# An antibody Fv against a PqqD family protein

The binder covers a surface made of the target's N-terminal loop, neighbouring strands, a charged turn and parts of two helices. The target is a PqqD family protein from Lentisphaerota, possibly a single domain of it. Every structure and outcome here comes from prediction, not measurement.

Target sequence: MKLNPFVMMREEFDGTGIVFDPDRNKAISLNSTGVAVWKVLASGGTEADAIHAILAEFSDVTEAQAKQDVAKFFGVLREKGLLTDE

Starting Fv: VH: QVQLVQSGAEVKKPGSSVKVSCKASGGTDAEYSYHWVRQAPGQGLEYLGYIDLNSGVTNYNEKFKGRVTITADKSTSTAYMELSSLRSEDTAVYYCARIEFREGSPSYMYWGQGTMVTVSS VL: DVVMTQSPLSLPVTLGQPASISCRSSQSLVNSEGDTYLYWFQQRPGQSPRRLIYKVSNRDSGVPDRFSGSGSGTDFTLKISRVEAEDVGVYYCMQSIQSPVTFGQGTKLEIK

Numbering is sequential along each chain, not by an antibody scheme. Binder residues carry VH or VL, and all others belong to the target. Each step is made on, and compared with, the template: the best design so far.

## The strand face and the rim

Step 1 swaps VH Glu31 to Phe in CDR-H1, and predicted affinity rises. The glutamate lies against target Arg10 and Phe20, forming a salt bridge with the arginine. The ring gives up that bridge but keeps both neighbours, suggesting that nonpolar contact is worth more here than the charge pair. Elsewhere, the VH Gly104 backbone gains a hydrogen bond to Asn25, while VL Lys55 loses its salt bridge to Asp21. VH Phe31 enters the template.

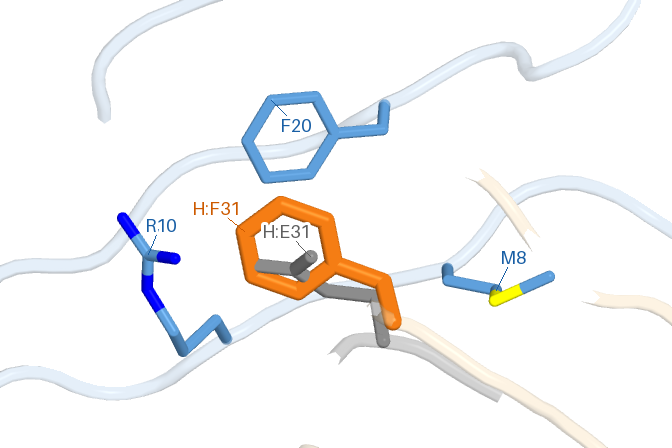
VH Glu31 to Phe, with the old side chain gray, the new one orange, and target Met8, Arg10 and Phe20 blue. Here and below, any dashes link polar atoms that lie close in one sampled model; the text counts only contacts that most of the models share.

Step 2 pairs VH Asp29 to Asn in CDR-H1 with VH Arg102 to Glu in CDR-H3, and is predicted to be tolerated. Neither position holds a steady target contact before or after, which probably explains why the charge changes matter little. The template stays.

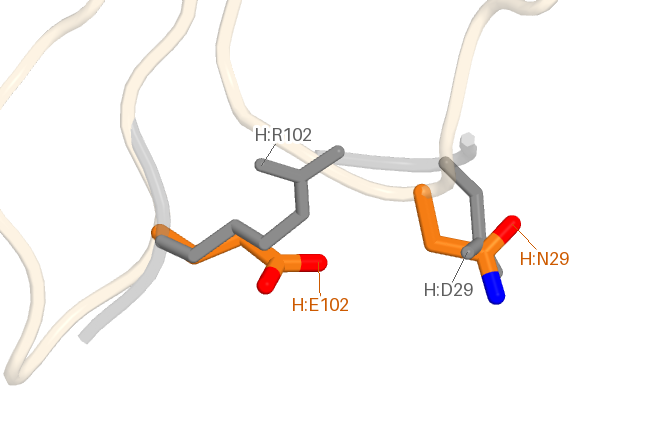
VH Asp29 to Asn and VH Arg102 to Glu, with no target residue near enough to draw.

## Around target Pro5, Phe6 and Pro22

In step 3, VL Asn31 to Ser (CDR-L1) with VL Met94 to Tyr (CDR-L3) comes out behind in the prediction. Serine still touches Gly81 but lacks the asparagine's hydrogen bond to its backbone. Tyrosine meets Phe6, as methionine does. Either the missing bond or the extra bulk could be responsible, and neither swap is kept.

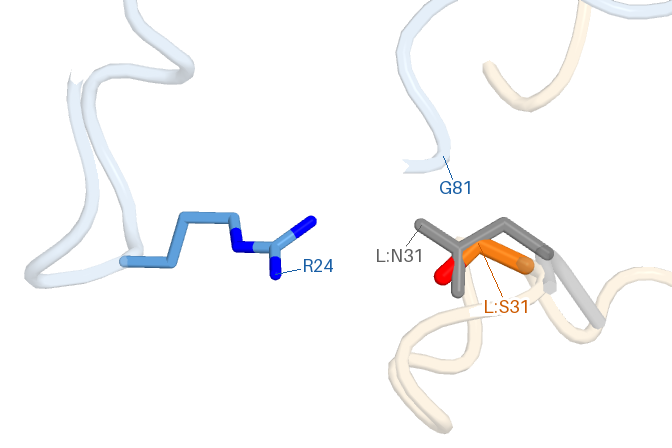
VL Asn31 to Ser beside target Arg24 and Gly81.

Step 4, VH Ser107 to Thr (CDR-H3) with VL Ser96 to Lys (CDR-L3), is predicted to be severely damaging. In the template, VH Ser107 touches Pro22 and hydrogen-bonds to Asp23, while VL Ser96 sits against Phe6 and bonds to Asn4 through its own backbone. The variant cannot be placed reliably on the target and is dropped. A long, charged lysine may not fit beside Phe6.

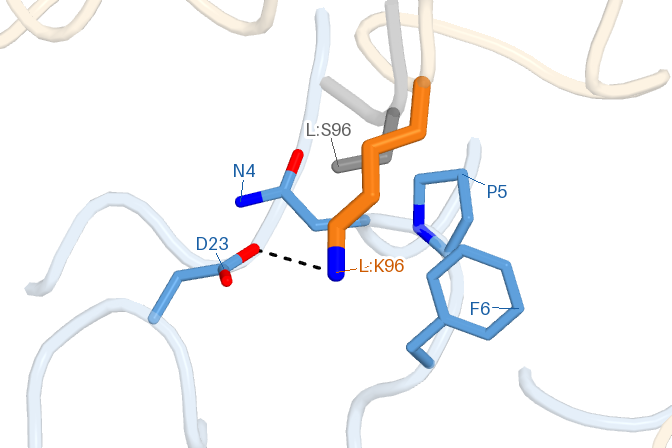
VL Ser96 to Lys with target Asn4, Pro5, Phe6 and Asp23.

Step 5 combines VH Ile99 to Val in CDR-H3 with VL Ser96 to Ala, and ranks worse. The shorter valine keeps Met8 but no longer reaches Phe6. Alanine touches Pro5 and Phe6 without the backbone bond to Asn4. Hydrogen bonds from VH Tyr50 to Ala42 and VL Gln98 to Thr84 also disappear, so the cost may be spread across the interface. The template is unchanged.

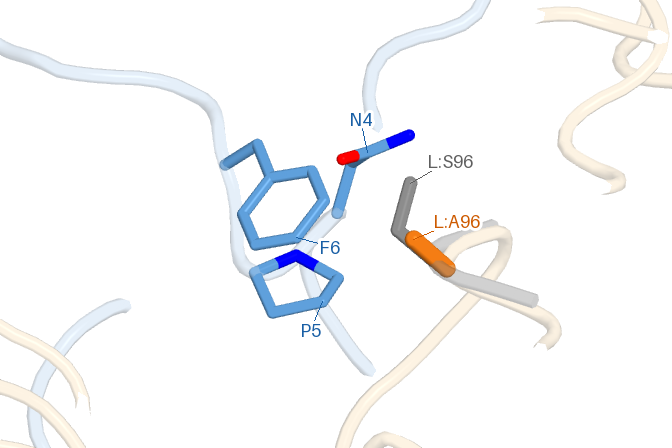
VL Ser96 to Ala near target Asn4, Pro5 and Phe6.

Step 6 makes VH Phe101 to Trp (CDR-H3) and VL Val101 to Leu (CDR-L3), and the design is predicted to bind more tightly. Tryptophan retains Phe20, Pro22 and Asn25, and adds a hydrogen bond to the Pro22 backbone. Leucine covers Pro5 and Phe6 as valine does, perhaps filling the space more fully. Their contributions cannot be separated, and both join the template.

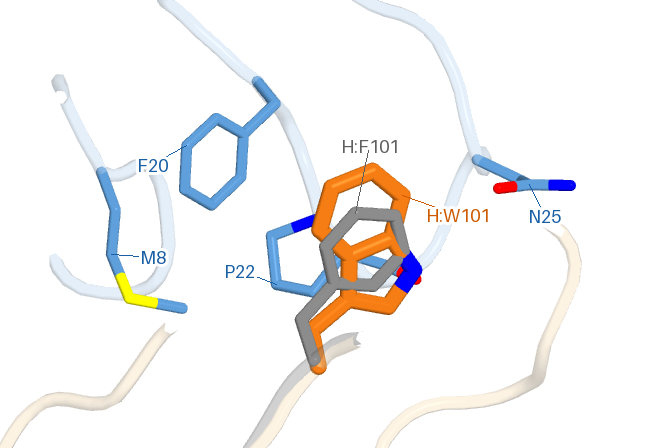
VH Phe101 to Trp among target Met8, Phe20, Pro22 and Asn25.

## The helix ends and adjoining loops

With step 7, VL Ser32 to Asp and VL Glu33 to Trp in CDR-L1, predicted affinity falls. Serine hydrogen-bonds to the backbones of Arg78 and Gly81, whereas aspartate, lacking a hydroxyl donor, only grazes Arg78. Tryptophan spreads over Arg24 and Glu79 through Gly81 and bonds to the Glu79 backbone, but forfeits the salt bridge to Arg24. The broader contact apparently fails to repay these losses. Both swaps are dropped.

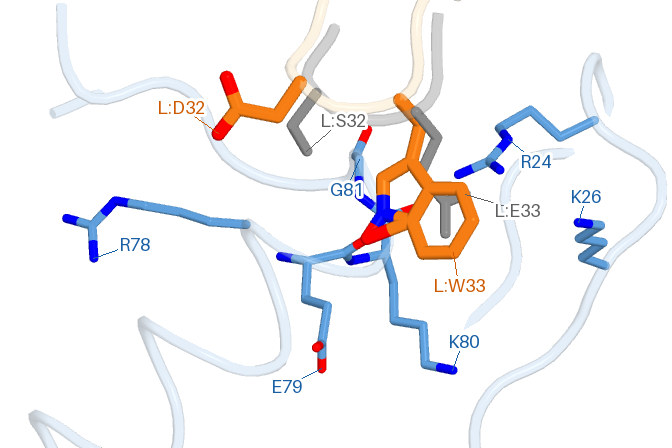
VL Ser32 to Asp and VL Glu33 to Trp with target Arg24, Lys26 and Arg78 through Gly81.

Step 8, VH Thr58 to Trp (CDR-H2) with VL Tyr39 to His (CDR-L1), ranks far worse and is discarded. The threonine only brushes Ala42 and Ser43, while the tyrosine contacts Phe6 and hydrogen-bonds to Asp23. No dependable arrangement of the new complex emerges, so crowding by tryptophan and the shorter reach of histidine remain conjectures.

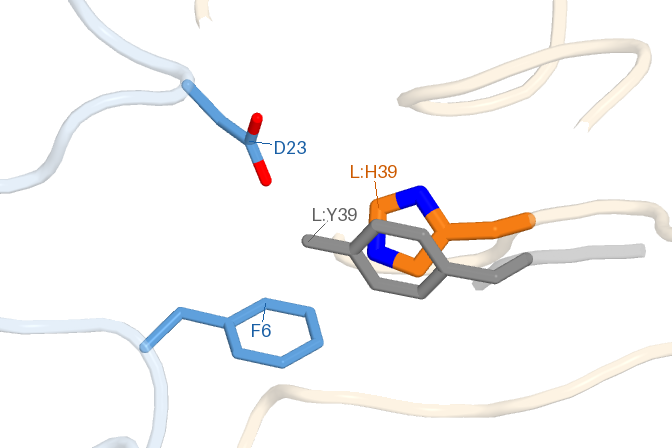
VL Tyr39 to His beside target Phe6 and Asp23.

Step 9 takes VL Ser32 to Tyr and, in CDR-L3, VL Ser99 to Trp, and comes out far behind in the prediction. The template's serines hydrogen-bond to target backbone, the first at Arg78 and Gly81, the second at Leu3 through its own main chain. Large rings might prevent so close an approach, but the variant's placement is too uncertain to tell. The serines stay.

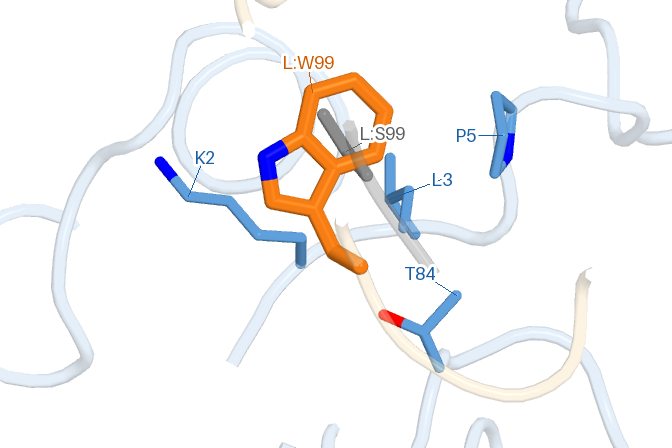
VL Ser99 to Trp with target Lys2, Leu3, Pro5 and Thr84.

In step 10, VH Tyr50 to Phe (CDR-H2) with VL Ser96 to Asp is predicted to bind much more weakly. Either ring at VH 50 rests on Pro5. The aspartate bonds to the Phe6 backbone, but the Asn4 bond is gone and a negative charge now lies close to Asp23. Repulsion and charge burial are plausible causes, though the pairing leaves this unproven. Neither swap is retained.

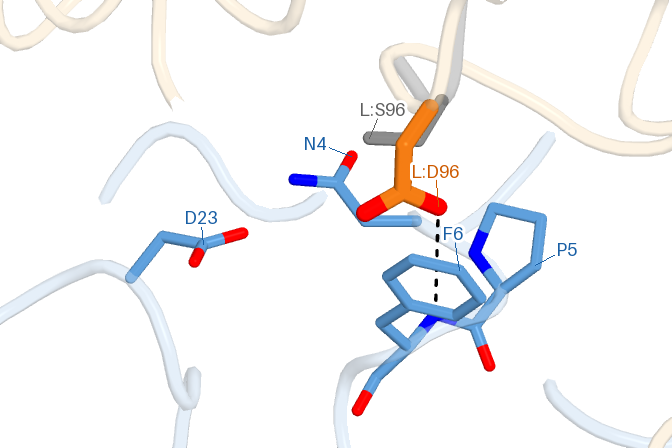
VL Ser96 to Asp near target Asn4, Pro5, Phe6 and Asp23.

## The strand edge and the charged turn

Step 11, VH Asn54 to Gly (CDR-H2) with VH Trp101 to Gln, is predicted to be advantageous. Glycine trades the asparagine's contact with Arg10 for a main-chain hydrogen bond to the Glu11 backbone, possibly helped by its flexibility. Glutamine keeps Phe20 and Pro22 but loses Asn25 and the bond to Pro22, so those appear dispensable. VH Phe31 also reaches Ile18. The pair shares the credit and enters the template.

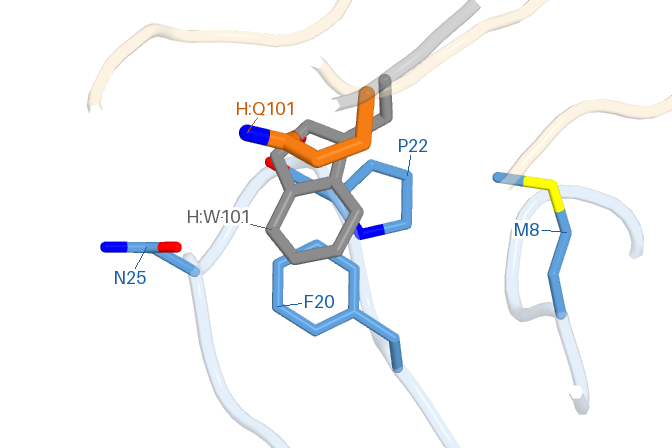
VH Trp101 to Gln among target Met8, Phe20, Pro22 and Asn25.

Step 12 swaps VL Tyr39 to Arg, and predicted affinity holds about level. Arginine preserves the Phe6 contact and replaces the hydrogen bond to Asp23 with a salt bridge. It seems to do both of the tyrosine's jobs without net gain, and the template keeps tyrosine.

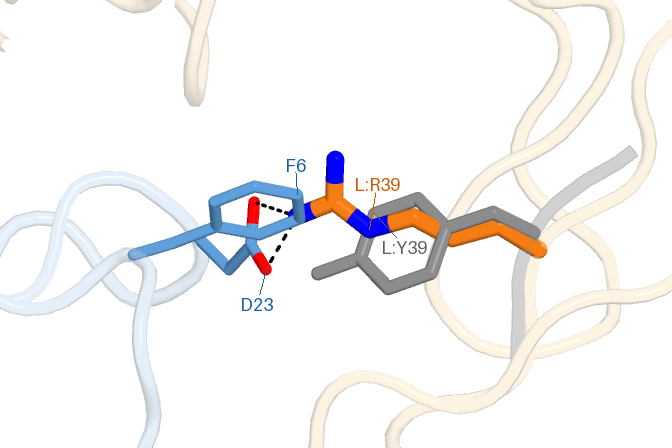
VL Tyr39 to Arg beside target Phe6 and Asp23.

Step 13 joins VH Phe31 to Arg with VL Asp35 to Asn (CDR-L1), and ranks worse. Phenylalanine spans Met8, Arg10, Ile18 and Phe20, of which arginine retains only Phe20. Asparagine stays against Arg24 but cannot form the aspartate's salt bridge. Both losses may count, and the template stands.

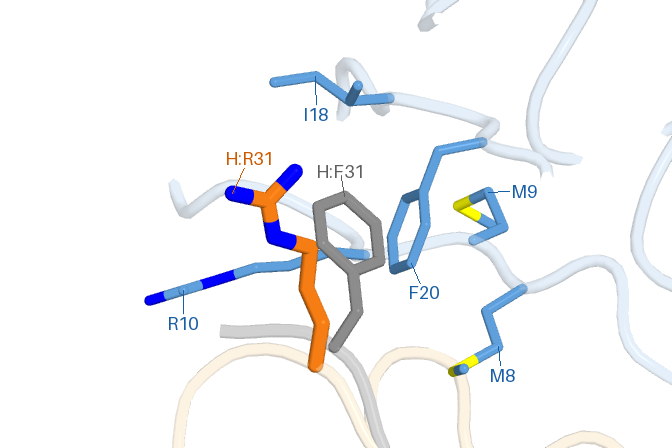
VH Phe31 to Arg with target Met8, Met9, Arg10, Ile18 and Phe20.

## The VH side of target Phe6

In step 14, VH Ile99 to Glu with VL Ser99 to Asn, predicted affinity falls sharply. Glutamate touches Phe6 and Met8, putting a carboxylate where isoleucine offers Phe6 only hydrocarbon, probably at a cost in lost hydration. Asparagine touches Pro5 and exchanges the main-chain bond with Leu3 for one to Lys2, which may also matter. Both are dropped.

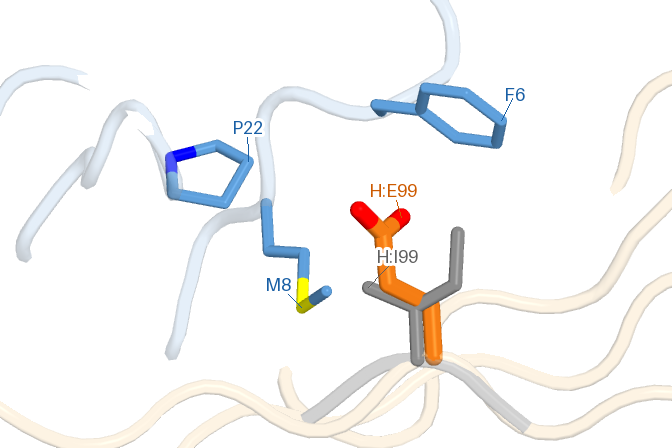
VH Ile99 to Glu near target Phe6, Met8 and Pro22.

Step 15, VH His35 to Leu in CDR-H1, is predicted to be strongly damaging on its own. Histidine contacts Pro5 and Phe6, but leucine reaches only Phe6. VH Ser33 also loses Met8, VH Ser107 loses Pro22, and VH Asn59 loses its bond to Ala42. The flat, polar ring may help position the surrounding loops in a way leucine cannot. Histidine stays.

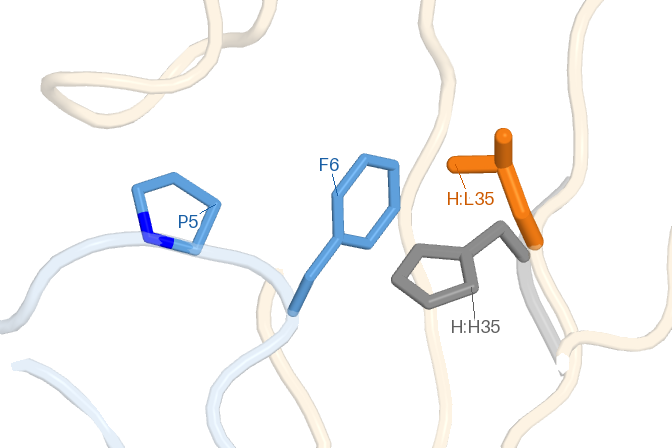
VH His35 to Leu beside target Pro5 and Phe6.

## Across the turn, strands and N-terminal loop

Step 16 changes VL Lys55 to Tyr in CDR-L2 and ranks about the same. Tyrosine gives up the lysine's hydrogen bond to the Asp23 backbone but lies against both Asp23 and Arg24, while the VH Ser107 backbone gains a bond to Asp23. The trade looks even and is not carried forward.

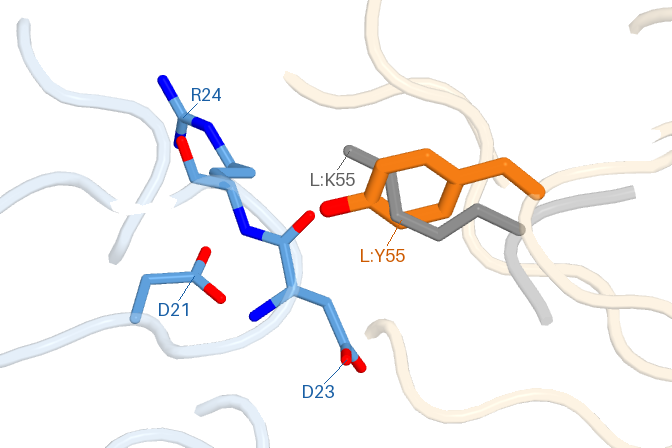
VL Lys55 to Tyr with target Asp21, Asp23 and Arg24.

Step 17 restores two starting residues, VH Phe31 to Glu and VH Gly54 to Asn, and comes out behind in the prediction. Glutamate regains the Arg10 salt bridge but loses Met8 and Ile18. Asparagine returns to Arg10 without the backbone bond to Glu11. As in step 1, the charge pair seems the poorer option, although it is not isolated here. The template holds.

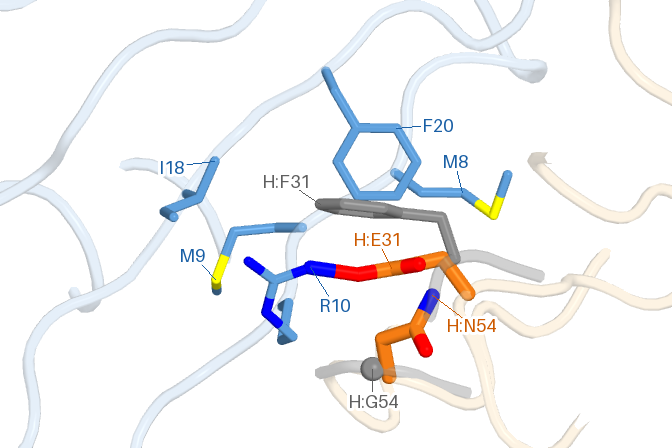
VH Phe31 to Glu and VH Gly54 to Asn with target Met8, Met9, Arg10, Ile18 and Phe20.

Step 18 repeats VH Ile99 to Val and VL Ser96 to Ala on the current template, and is predicted to be tolerated. Both positions keep Phe6, and the alanine backbone gains a bond to Asn4. In step 5 the same swaps lose that bond and the Phe6 contact at VH 99, so their effect appears to depend on the surrounding design. They are not adopted.

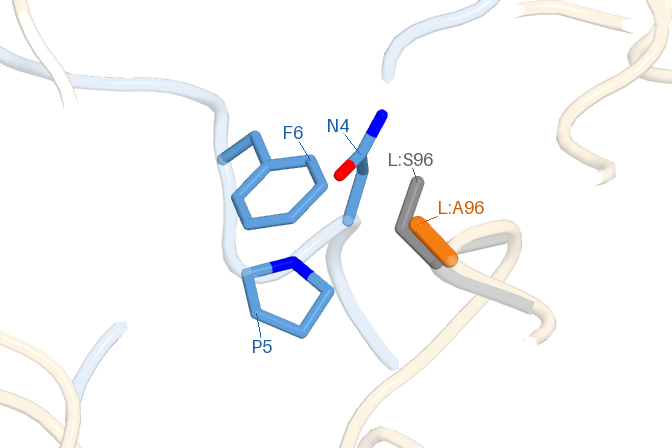
VL Ser96 to Ala beside target Asn4, Pro5 and Phe6.

## The whole interface

The best design is the template from step 11, carrying VH Glu31 to Phe, VH Asn54 to Gly, VH Phe101 to Gln and VL Val101 to Leu. It ranks far better than the start, and its interface is predicted with moderate confidence.

Final Fv: VH: QVQLVQSGAEVKKPGSSVKVSCKASGGTDAFYSYHWVRQAPGQGLEYLGYIDLGSGVTNYNEKFKGRVTITADKSTSTAYMELSSLRSEDTAVYYCARIEQREGSPSYMYWGQGTMVTVSS VL: DVVMTQSPLSLPVTLGQPASISCRSSQSLVNSEGDTYLYWFQQRPGQSPRRLIYKVSNRDSGVPDRFSGSGSGTDFTLKISRVEAEDVGVYYCMQSIQSPLTFGQGTKLEIK

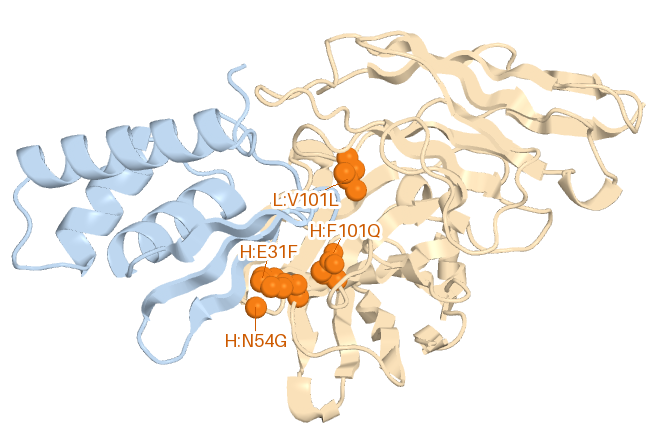
The final complex, with the target pale blue, the binder pale orange, and side chains that differ from the start as orange spheres.

The predictions favor a snug, largely uncharged pocket for target Pro5 and Phe6: histidine at VH 35, aliphatic side chains at VH 99 and VL 101, and a small residue at VL 96. On the strand face, they prefer phenylalanine at VH 31 to either glutamate or arginine. Glycine at VH 54, bonding to the strand's backbone, is favored together with glutamine at VH 101.

Around the charged turn, the better-ranked designs keep VL Glu33 and VL Asp35 facing Arg24, and accept tyrosine or arginine at VL 39 to reach Asp23. They also retain the small hydrogen-bond donors VL Asn31 and VL Ser32 near Gly81.

What to avoid is inferred mostly from paired swaps, so it is less certain: charge at VL 96 or VH 99, bulky rings at VL 32 and VL 99, and loss of the acidic partners of Arg24. The clearest single-swap warning from the predictions is leucine in place of VH His35.